Side-chain replacements in a minibinder against EspC

Target, the excreted virulence factor EspC (type VII ESX diderm) of Micrococcus terreus: MPTINYQAVFTFLDRVDPVVLDMPEDKVAVEDAVADLKLAFGTTACAGRTESAGADNLGPALMDVIVQCENLAAGTREAATHWQAGDREMAVRAESQAVE

Starting minibinder, 94 residues: MELSLGELARRALKKRDKGEPPNFSASEEIDDADIIIRFYEINKRRIEWLERLRSVFEELKEEAEERGEATEEAEEKLEEILEIIDKVIEELES

This is the structural model for those sequences.
Amino acid sequence: MPTINYQAVFTFLDRVDPVVLDMPEDKVAVEDAVADLKLAFGTTACAGRTESAGADNLGPALMDVIVQCENLAAGTREAATHWQAGDREMAVRAESQAVE
Amino acid sequence: MELSLGELARRALKKRDKGEPPNFSASEEIDDADIIIRFYEINKRRIEWLERLRSVFEELKEEAEERGEATEEAEEKLEEILEIIDKVIEELES
Repeated sequence: MPTINYQAVFTFLDRVDPVVLDMPEDKVAVEDAVADLKLAFGTTACAGRTESAGADNLGPALMDVIVQCENLAAGTREAATHWQAGDREMAVRAESQAVE
Repeated sequence: MELSLGELARRALKKRDKGEPPNFSASEEIDDADIIIRFYEINKRRIEWLERLRSVFEELKEEAEERGEATEEAEEKLEEILEIIDKVIEELES
């Protein structure tokens, strides 16, 4: 019988959830600021570098982080719930889905 | 202030190292330390990626100043971008 400290797991997840919920707003704010910066550079070489760094790299990276954090947090919470109920097979399945 | 993600992962590793007998009889082995460590590793990679992007924007700021392309508006927006990136990094570390 595992002596799982699932209180620590749930406390950890409660700290993560608000961070993940705030990230889409940060993504939008960064994208808006990058668009404004590109306009401020106008036709200079720095405008092109701004677009590459922001639109091609930062935006997609933040979206990937948001999705993976959401999947990990939801899957870990479901796995911990099944572990607490003693359903080890279902908990492993839920954890695998959090990675995907 | 509450414990950070990294502090929780380090405490989970120490608890595991202190030799609580593992519950590995015949079932699959899932440990709260493993879950926390996996999440910390993923977040650490994301933070490192964001820090590299931050450096790209810092270099862009320096280049714009050297080229004389750094208007007052462009510098203001660069600072805004850097502040947003720092905020996201702090949120991931909390």

The target site is mostly helical. It includes nonpolar residues such as Phe12, Met23, Leu37, Phe41, Leu62 and Leu72, along with the charged Asp22, Asp26, Asp36 and Arg49. All structures and binding outcomes here are predictions about the interface, untested by experiment. Each round modifies the best design so far, the incumbent, and replacements carry forward only when the variant improves on it. Residues belong to the binder unless assigned to the target.

Round 1 makes p.Glu63Gln + p.Glu80Lys, in helices 2 and 3. The starting design has no reliable placement on the target, so neither glutamate has assignable contacts. The variant is predicted to bind about as well. It too lacks a dependable pose, leaving nothing structural to interpret.

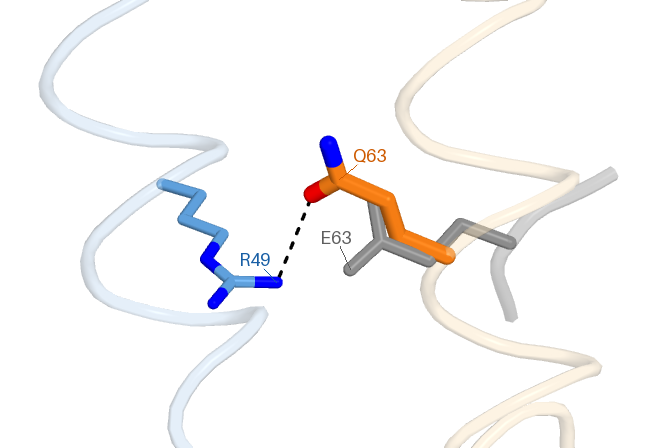
Binder p.Glu63Gln near target Arg49, with the old side chain gray, the new one orange and the target residue blue. Each close-up shows one of several predicted models, with close polar atoms joined by dashes; the description keeps to bonds found in a majority of the models.

Round 2 builds p.Leu60Tyr + p.Glu63Asp + p.Leu78Asn into the same two helices. The variant is the weaker binder in the prediction. Its placement remains uncertain, so contacts cannot explain the decline.

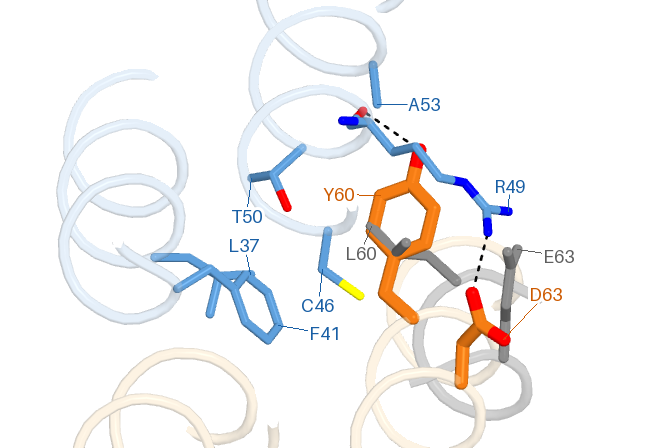
Binder p.Leu60Tyr + p.Glu63Asp with target Leu37, Phe41, Cys46 and Arg49.

Round 3 pairs p.Ser27Gly + p.Val88Ile, in a loop and helix 3. It would seem that predicted affinity is higher, and this variant becomes the incumbent. A credible pose emerges, with Ile88 against target Asp26 and Gly27 making no lasting contact. Either added packing or a more flexible loop could be responsible.

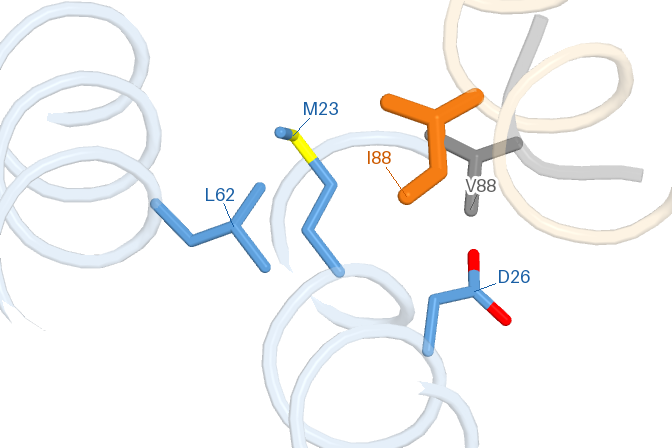
Binder p.Val88Ile with target Met23, Asp26 and Leu62.

Round 4 makes p.Ile30Val + p.Glu91Ile. Loop residue Ile30 rests on target Ile4 and Trp83, while Glu91 in helix 3 meets target Val19, near the like charge of target Asp26. Against the incumbent, modelled binding is weaker. The pose becomes uncertain, so any relief of charge repulsion may be outweighed by shortening residue 30.

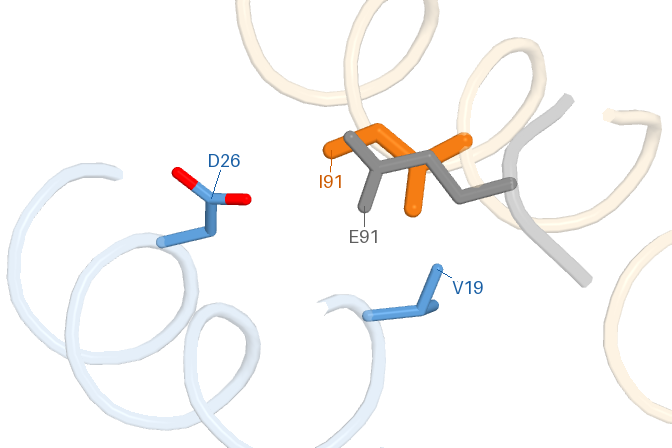
Binder p.Glu91Ile with target Val19 and Asp26.

Round 5 makes p.Glu69Met + p.Lys77Val. Loop residue Glu69 touches target Thr44 and hydrogen-bonds to the backbone of target Cys46. Lys77, in helix 3, lies on target Leu37 and forms a salt bridge with target Asp36. The variant is predicted to bind far worse. No reliable pose remains, plausibly because neither nonpolar side chain can reproduce those polar bonds.

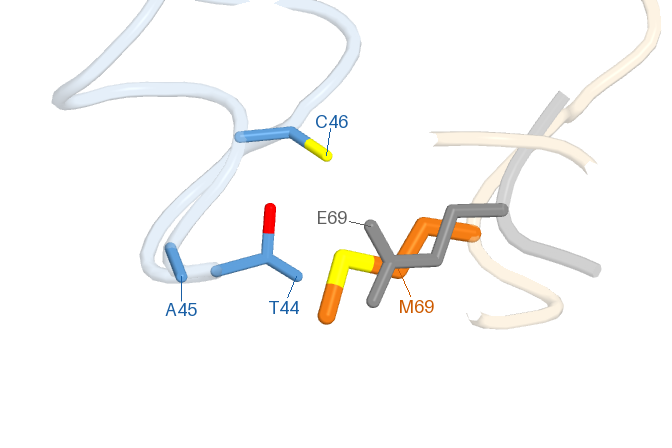
Binder p.Glu69Met with target Thr44, Ala45 and Cys46.

Round 6 combines p.Phe24Leu + p.Arg46Tyr + p.Glu91Arg. Phe24 has no stable contact, Arg46 in helix 2 lies along target Val65, Gln68 and Cys69, and Glu91 still faces target Asp26. The variant is the stronger binder by prediction and becomes the incumbent. Leu24 stays unengaged, Tyr46 settles on target Met23 and Leu62, and Arg91 forms salt bridges with target Asp22 and Asp26. The pose shifts, bringing Phe57 onto target Leu37 and breaking the Lys77 salt bridge. Turning repulsion into attraction and setting a ring on nonpolar surface may both help, though neither is tested alone.

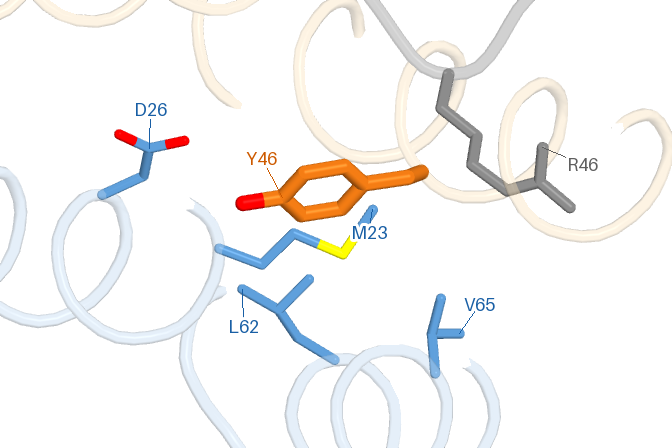
Binder p.Arg46Tyr with target Met23, Asp26, Leu62 and Val65, the old binder superimposed on the new pose.

Round 7 makes p.Lys15Arg + p.Glu20Leu + p.Ile36Ala. Lys15 has no persistent partner, Glu20 grazes target Met1, and Ile36 meets target Phe12. Expected affinity appears to stay where it was. Arg15 and Leu20 hold no contacts, while Ala36 still reaches target Phe12, suggesting that bulk there is dispensable.

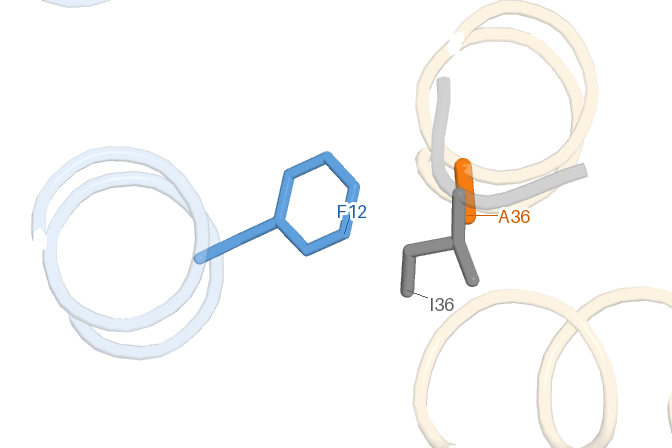
Binder p.Ile36Ala with target Phe12.

Round 8 makes p.Trp49Val + p.Ile81Val. Trp49 in helix 2 lies on target Leu62, and Ile81 in helix 3 on target Ala33, Val34 and Leu37. Relative to the incumbent, computed binding is stronger, and both replacements are kept. The valines retain those partners, and Val49 adds target Ala61. Smaller side chains may let the helices seat more closely, since Lys77 now reaches target Ala40 and Ile84 reaches target Val30.

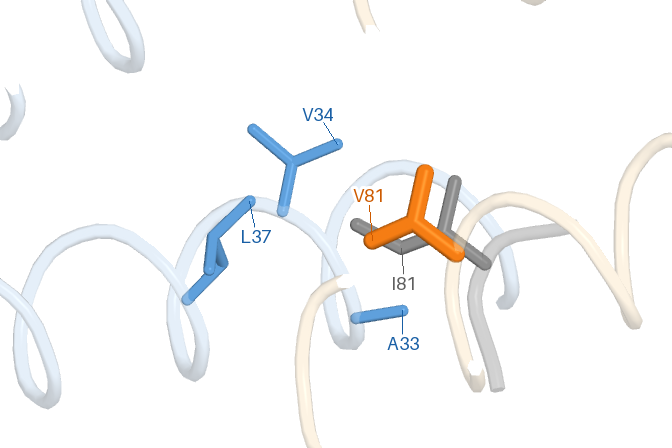
Binder p.Ile81Val with target Ala33, Val34 and Leu37.

Round 9 makes p.Phe57Asn + p.Glu63Gln in helix 2. Phe57 covers target Val34, Leu37 and Ala53, and Glu63 forms a salt bridge with target Arg49. The variant is predicted to bind worse. Asn57 only brushes target Leu37, while Gln63 touches target Cys46 and hydrogen-bonds to target Arg49. Leu60 loses target Phe41, and Glu69 its bond to the target backbone. Removing the ring from a hydrophobic patch is the likelier cause.

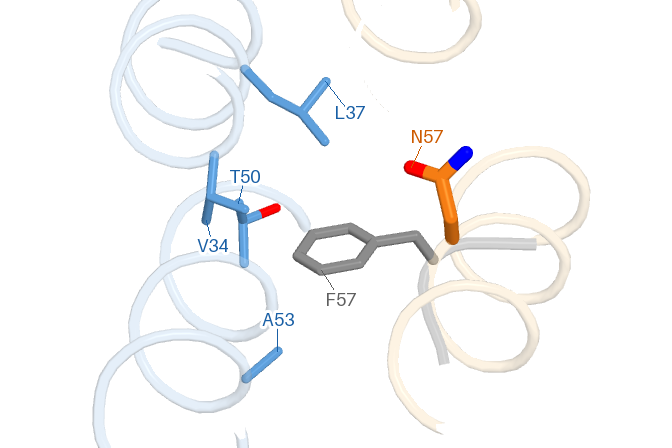
Binder p.Phe57Asn with target Val34, Leu37, Thr50 and Ala53.

Round 10 makes p.Leu50Ala + p.Val81Ile. Leu50 touches target Leu62, and Val81 sits among target Ala33, Val34 and Leu37. The variant is modelled as the weaker binder. Ala50 falls out of contact, while Ile81 keeps its partners and Lys77 leaves target Ala40. Lost packing at 50 and renewed bulk at 81 could each contribute.

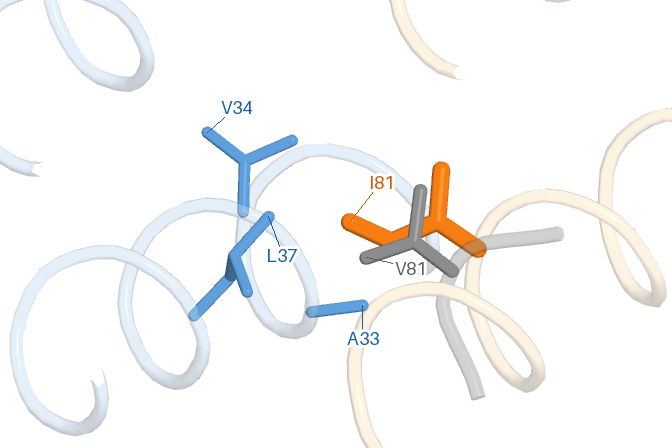
Binder p.Val81Ile with target Ala33, Val34 and Leu37.

Round 11 makes p.Leu8Met + p.Glu28Asp. Leu8 in helix 1 grazes target Arg15, and Glu28 makes a backbone hydrogen bond with target Trp83. Predicted affinity seems unchanged. Met8 reaches target Phe12 while Asp28 only skims target Trp83, so a gain may offset a loss.

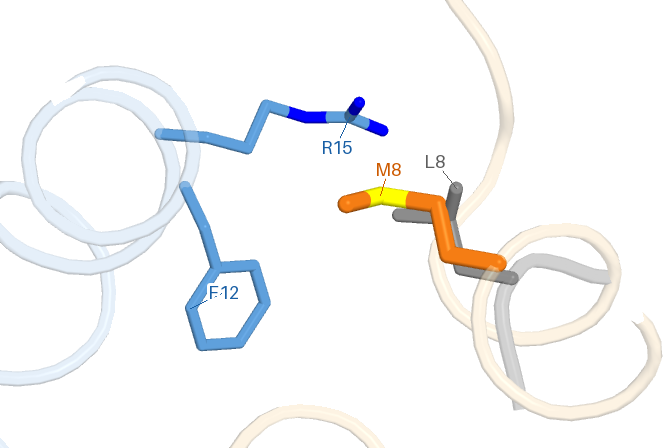
Binder p.Leu8Met with target Phe12 and Arg15.

Round 12 makes p.Phe39Ile + p.Leu60Val in helix 2. Phe39 sits among target Phe12, Val16 and Leu72, and Leu60 meets target Phe41, Cys46 and Thr50. Compared with the incumbent, predicted binding is weaker. The pose shifts, with Ile39 keeping the same partners and Val60 meeting target Phe41 and Arg49. Both smaller residues may fill their sites less completely.

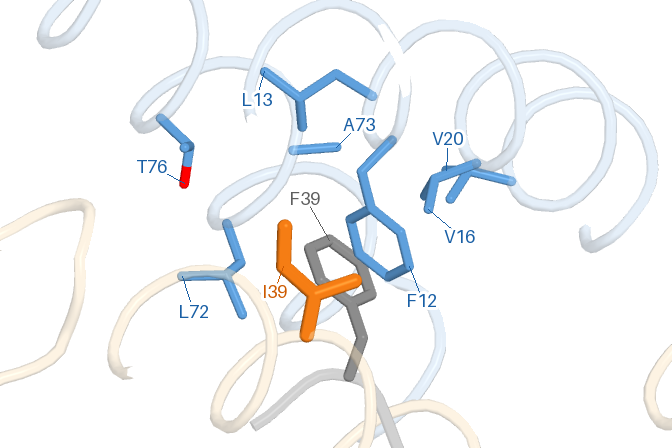
Binder p.Phe39Ile with target Phe12, Leu13, Val16 and Leu72.

Round 13 makes p.Leu53Gly + p.Leu60Ile. Leu53 in helix 2 rests on target Asn57 and Leu58, and Leu60 on target Phe41, Cys46 and Thr50. The variant is predicted to bind better and becomes the incumbent. Gly53 scarcely reaches target Leu58, and Ile60 meets target Phe41 and Arg49. Tyr46 adds target Ile66, while Glu59 pairs with target Arg49, as it also does in the weaker variants of rounds 9 and 12. Glycine usually destabilizes helices, but the room it frees may improve neighboring packing; its share cannot be separated from that of Ile60.

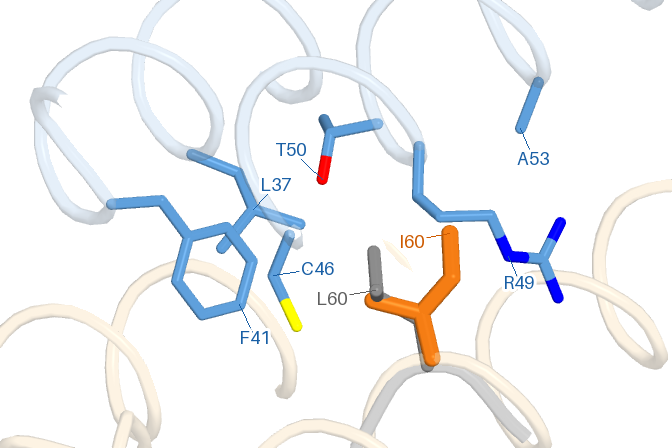
Binder p.Leu60Ile with target Phe41, Cys46, Arg49 and Thr50.

Round 14 makes p.Ser25Gly + p.Phe39Ile. Loop residue Ser25 has no regular partner, and Phe39 still meets target Phe12, Val16 and Leu72. The variant is the weaker binder by computation. The partners are unchanged and do not explain this, although isoleucine may fit the cluster less well than a broad ring.

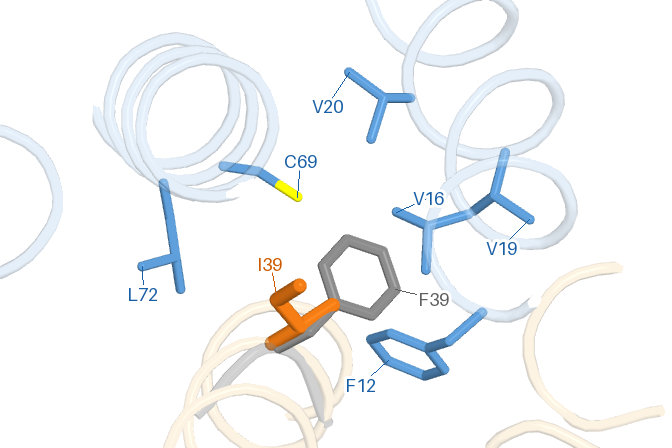
Binder p.Phe39Ile with target Phe12, Val16, Val19 and Leu72.

Round 15 combines p.Ala26Ser + p.Ile30Leu + p.Phe39Ile. Ala26 is unengaged, Ile30 touches target Ile4, Ala80 and Trp83, and Phe39 occupies the same cluster. Predicted affinity comes out lower. The pose shifts: Ile39 keeps its partners, neither Ser26 nor Leu30 holds a contact, Leu3 loses its hydrogen bond to target Arg15, and Leu8 leaves target Phe12. Shape at 30 may matter, though the replacement at 39 could also explain the decline.

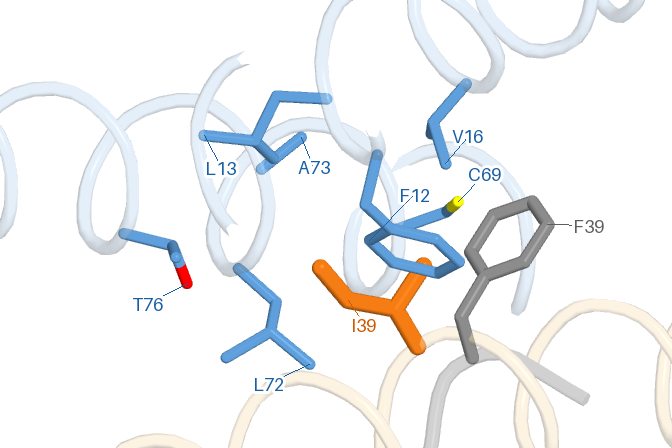
Binder p.Phe39Ile with target Phe12, Val16, Leu72 and Thr76.

Round 16 combines p.Glu2Asn + p.Lys77Leu + p.Ile84Pro. Glu2 grazes target Arg15, Lys77 spans target Asp36, Leu37 and Ala40, and Ile84 covers target Ala29 and Val30. Against the incumbent, modelled binding is far weaker. Asn2 remains marginal, Leu77 misses target Ala40, and Pro84 only brushes target Val30. Tyr46 also loses target Ile66, and Glu69 its hydrogen bond to target Thr44. Proline, lacking a backbone amide hydrogen, probably distorts helix 3, and losing Lys77 may add to the cost.

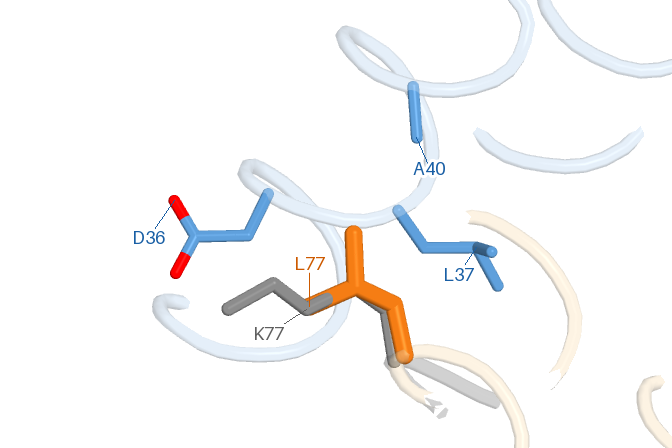
Binder p.Lys77Leu with target Asp36, Leu37 and Ala40.

Round 17 makes p.Ile42Ala + p.Arg45Lys in helix 2. Ile42 meets target Gln68, Cys69 and Leu72, while Arg45 touches target Val65 and hydrogen-bonds to target Gln68. The variant is predicted to bind about as well. Ala42 makes only glancing contacts and Lys45 keeps just target Val65, suggesting that the lost interactions contribute little.

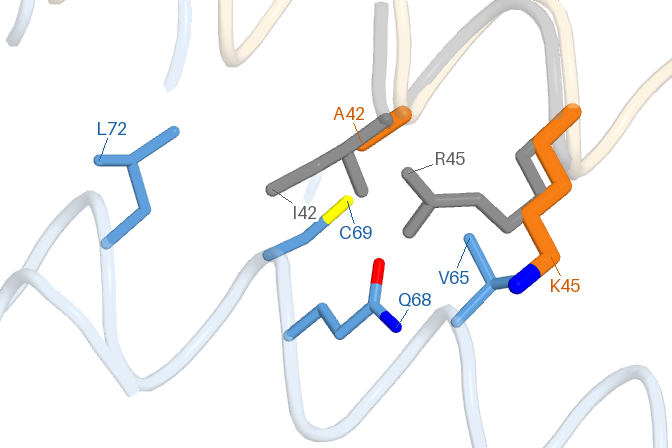
Binder p.Ile42Ala + p.Arg45Lys with target Val65, Gln68, Cys69 and Leu72.

Round 18 makes p.Ile36Val + p.Glu63Leu. Ile36 touches target Phe12, and Glu63 pairs with target Arg49. The variant is neither stronger nor weaker in the prediction. Val36 keeps its partner and Leu63 lies on target Cys46, so packing may compensate for the salt bridge.

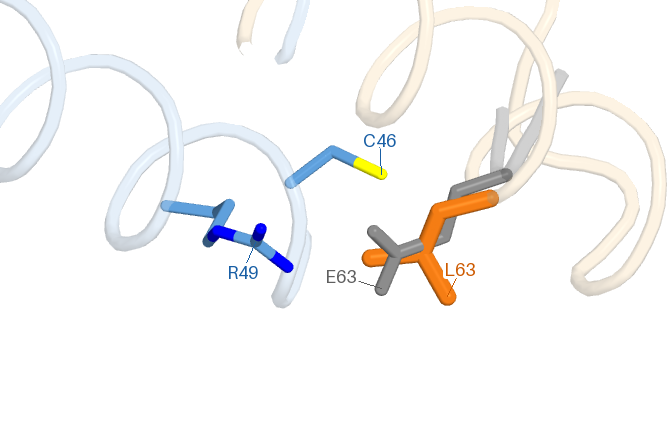
Binder p.Glu63Leu with target Cys46 and Arg49.

Round 19 makes p.Glu2Gln + p.Ile35Leu. Glu2 skims target Arg15, and Ile35 in helix 2 meets target Val9, Phe12 and Thr76. Expected affinity seems to remain level. Gln2 engages target Arg15 more fully, while Leu35 loses target Val9 and Leu8 loses target Phe12, changes that may roughly cancel.

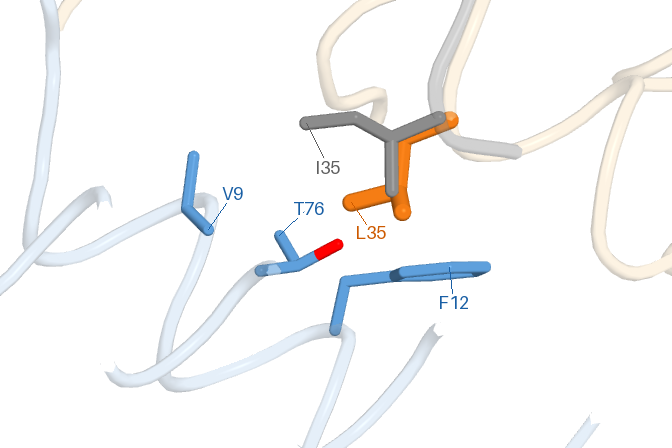
Binder p.Ile35Leu with target Val9, Phe12 and Thr76.

The best design is the round 13 variant, predicted to bind far better than the start. It carries p.Phe24Leu + p.Ser27Gly + p.Arg46Tyr + p.Trp49Val + p.Leu53Gly + p.Leu60Ile + p.Ile81Val + p.Val88Ile + p.Glu91Arg.

Final sequence: MELSLGELARRALKKRDKGEPPNLSAGEEIDDADIIIRFYEINKRYIEVLERGRSVFEEIKEEAEERGEATEEAEEKLEEVLEIIDKIIERLES

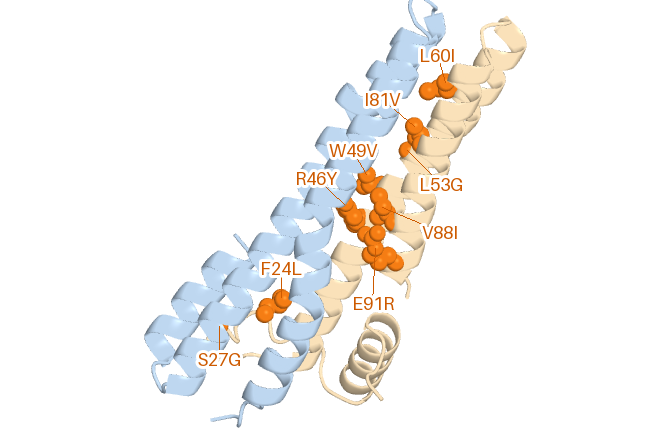
The final complex, with the target pale blue, the binder pale orange and side chains that differ from the start as orange spheres.

The predictions favor a largely hydrophobic face along binder helices 2 and 3, although individual preferences are inferred from combined replacements. Aromatic rings suit position 39 against target Phe12, Val16 and Leu72, position 46 against target Met23 and Leu62, and position 57 against target Val34 and Leu37. Tyr46 also hydrogen-bonds to the backbone of target Met23. Aliphatic side chains at 30, 50, 60, 84 and 88 extend the packing, while the smaller Val49, Gly53 and Val81 appear to leave room for a close fit.

Among polar residues, the predictions favor Arg91 opposite target Asp26, Glu69 bonding to target Thr44 and Cys46, and Lys77 alongside target Asp36. Positions 35, 36, 42, 45 and 63 tolerate some variation. The results argue against replacing Phe39 with isoleucine or Phe57 with a small polar residue, reshaping Ile30, trimming Leu50, making 69 and 77 nonpolar, or placing proline within helix 3.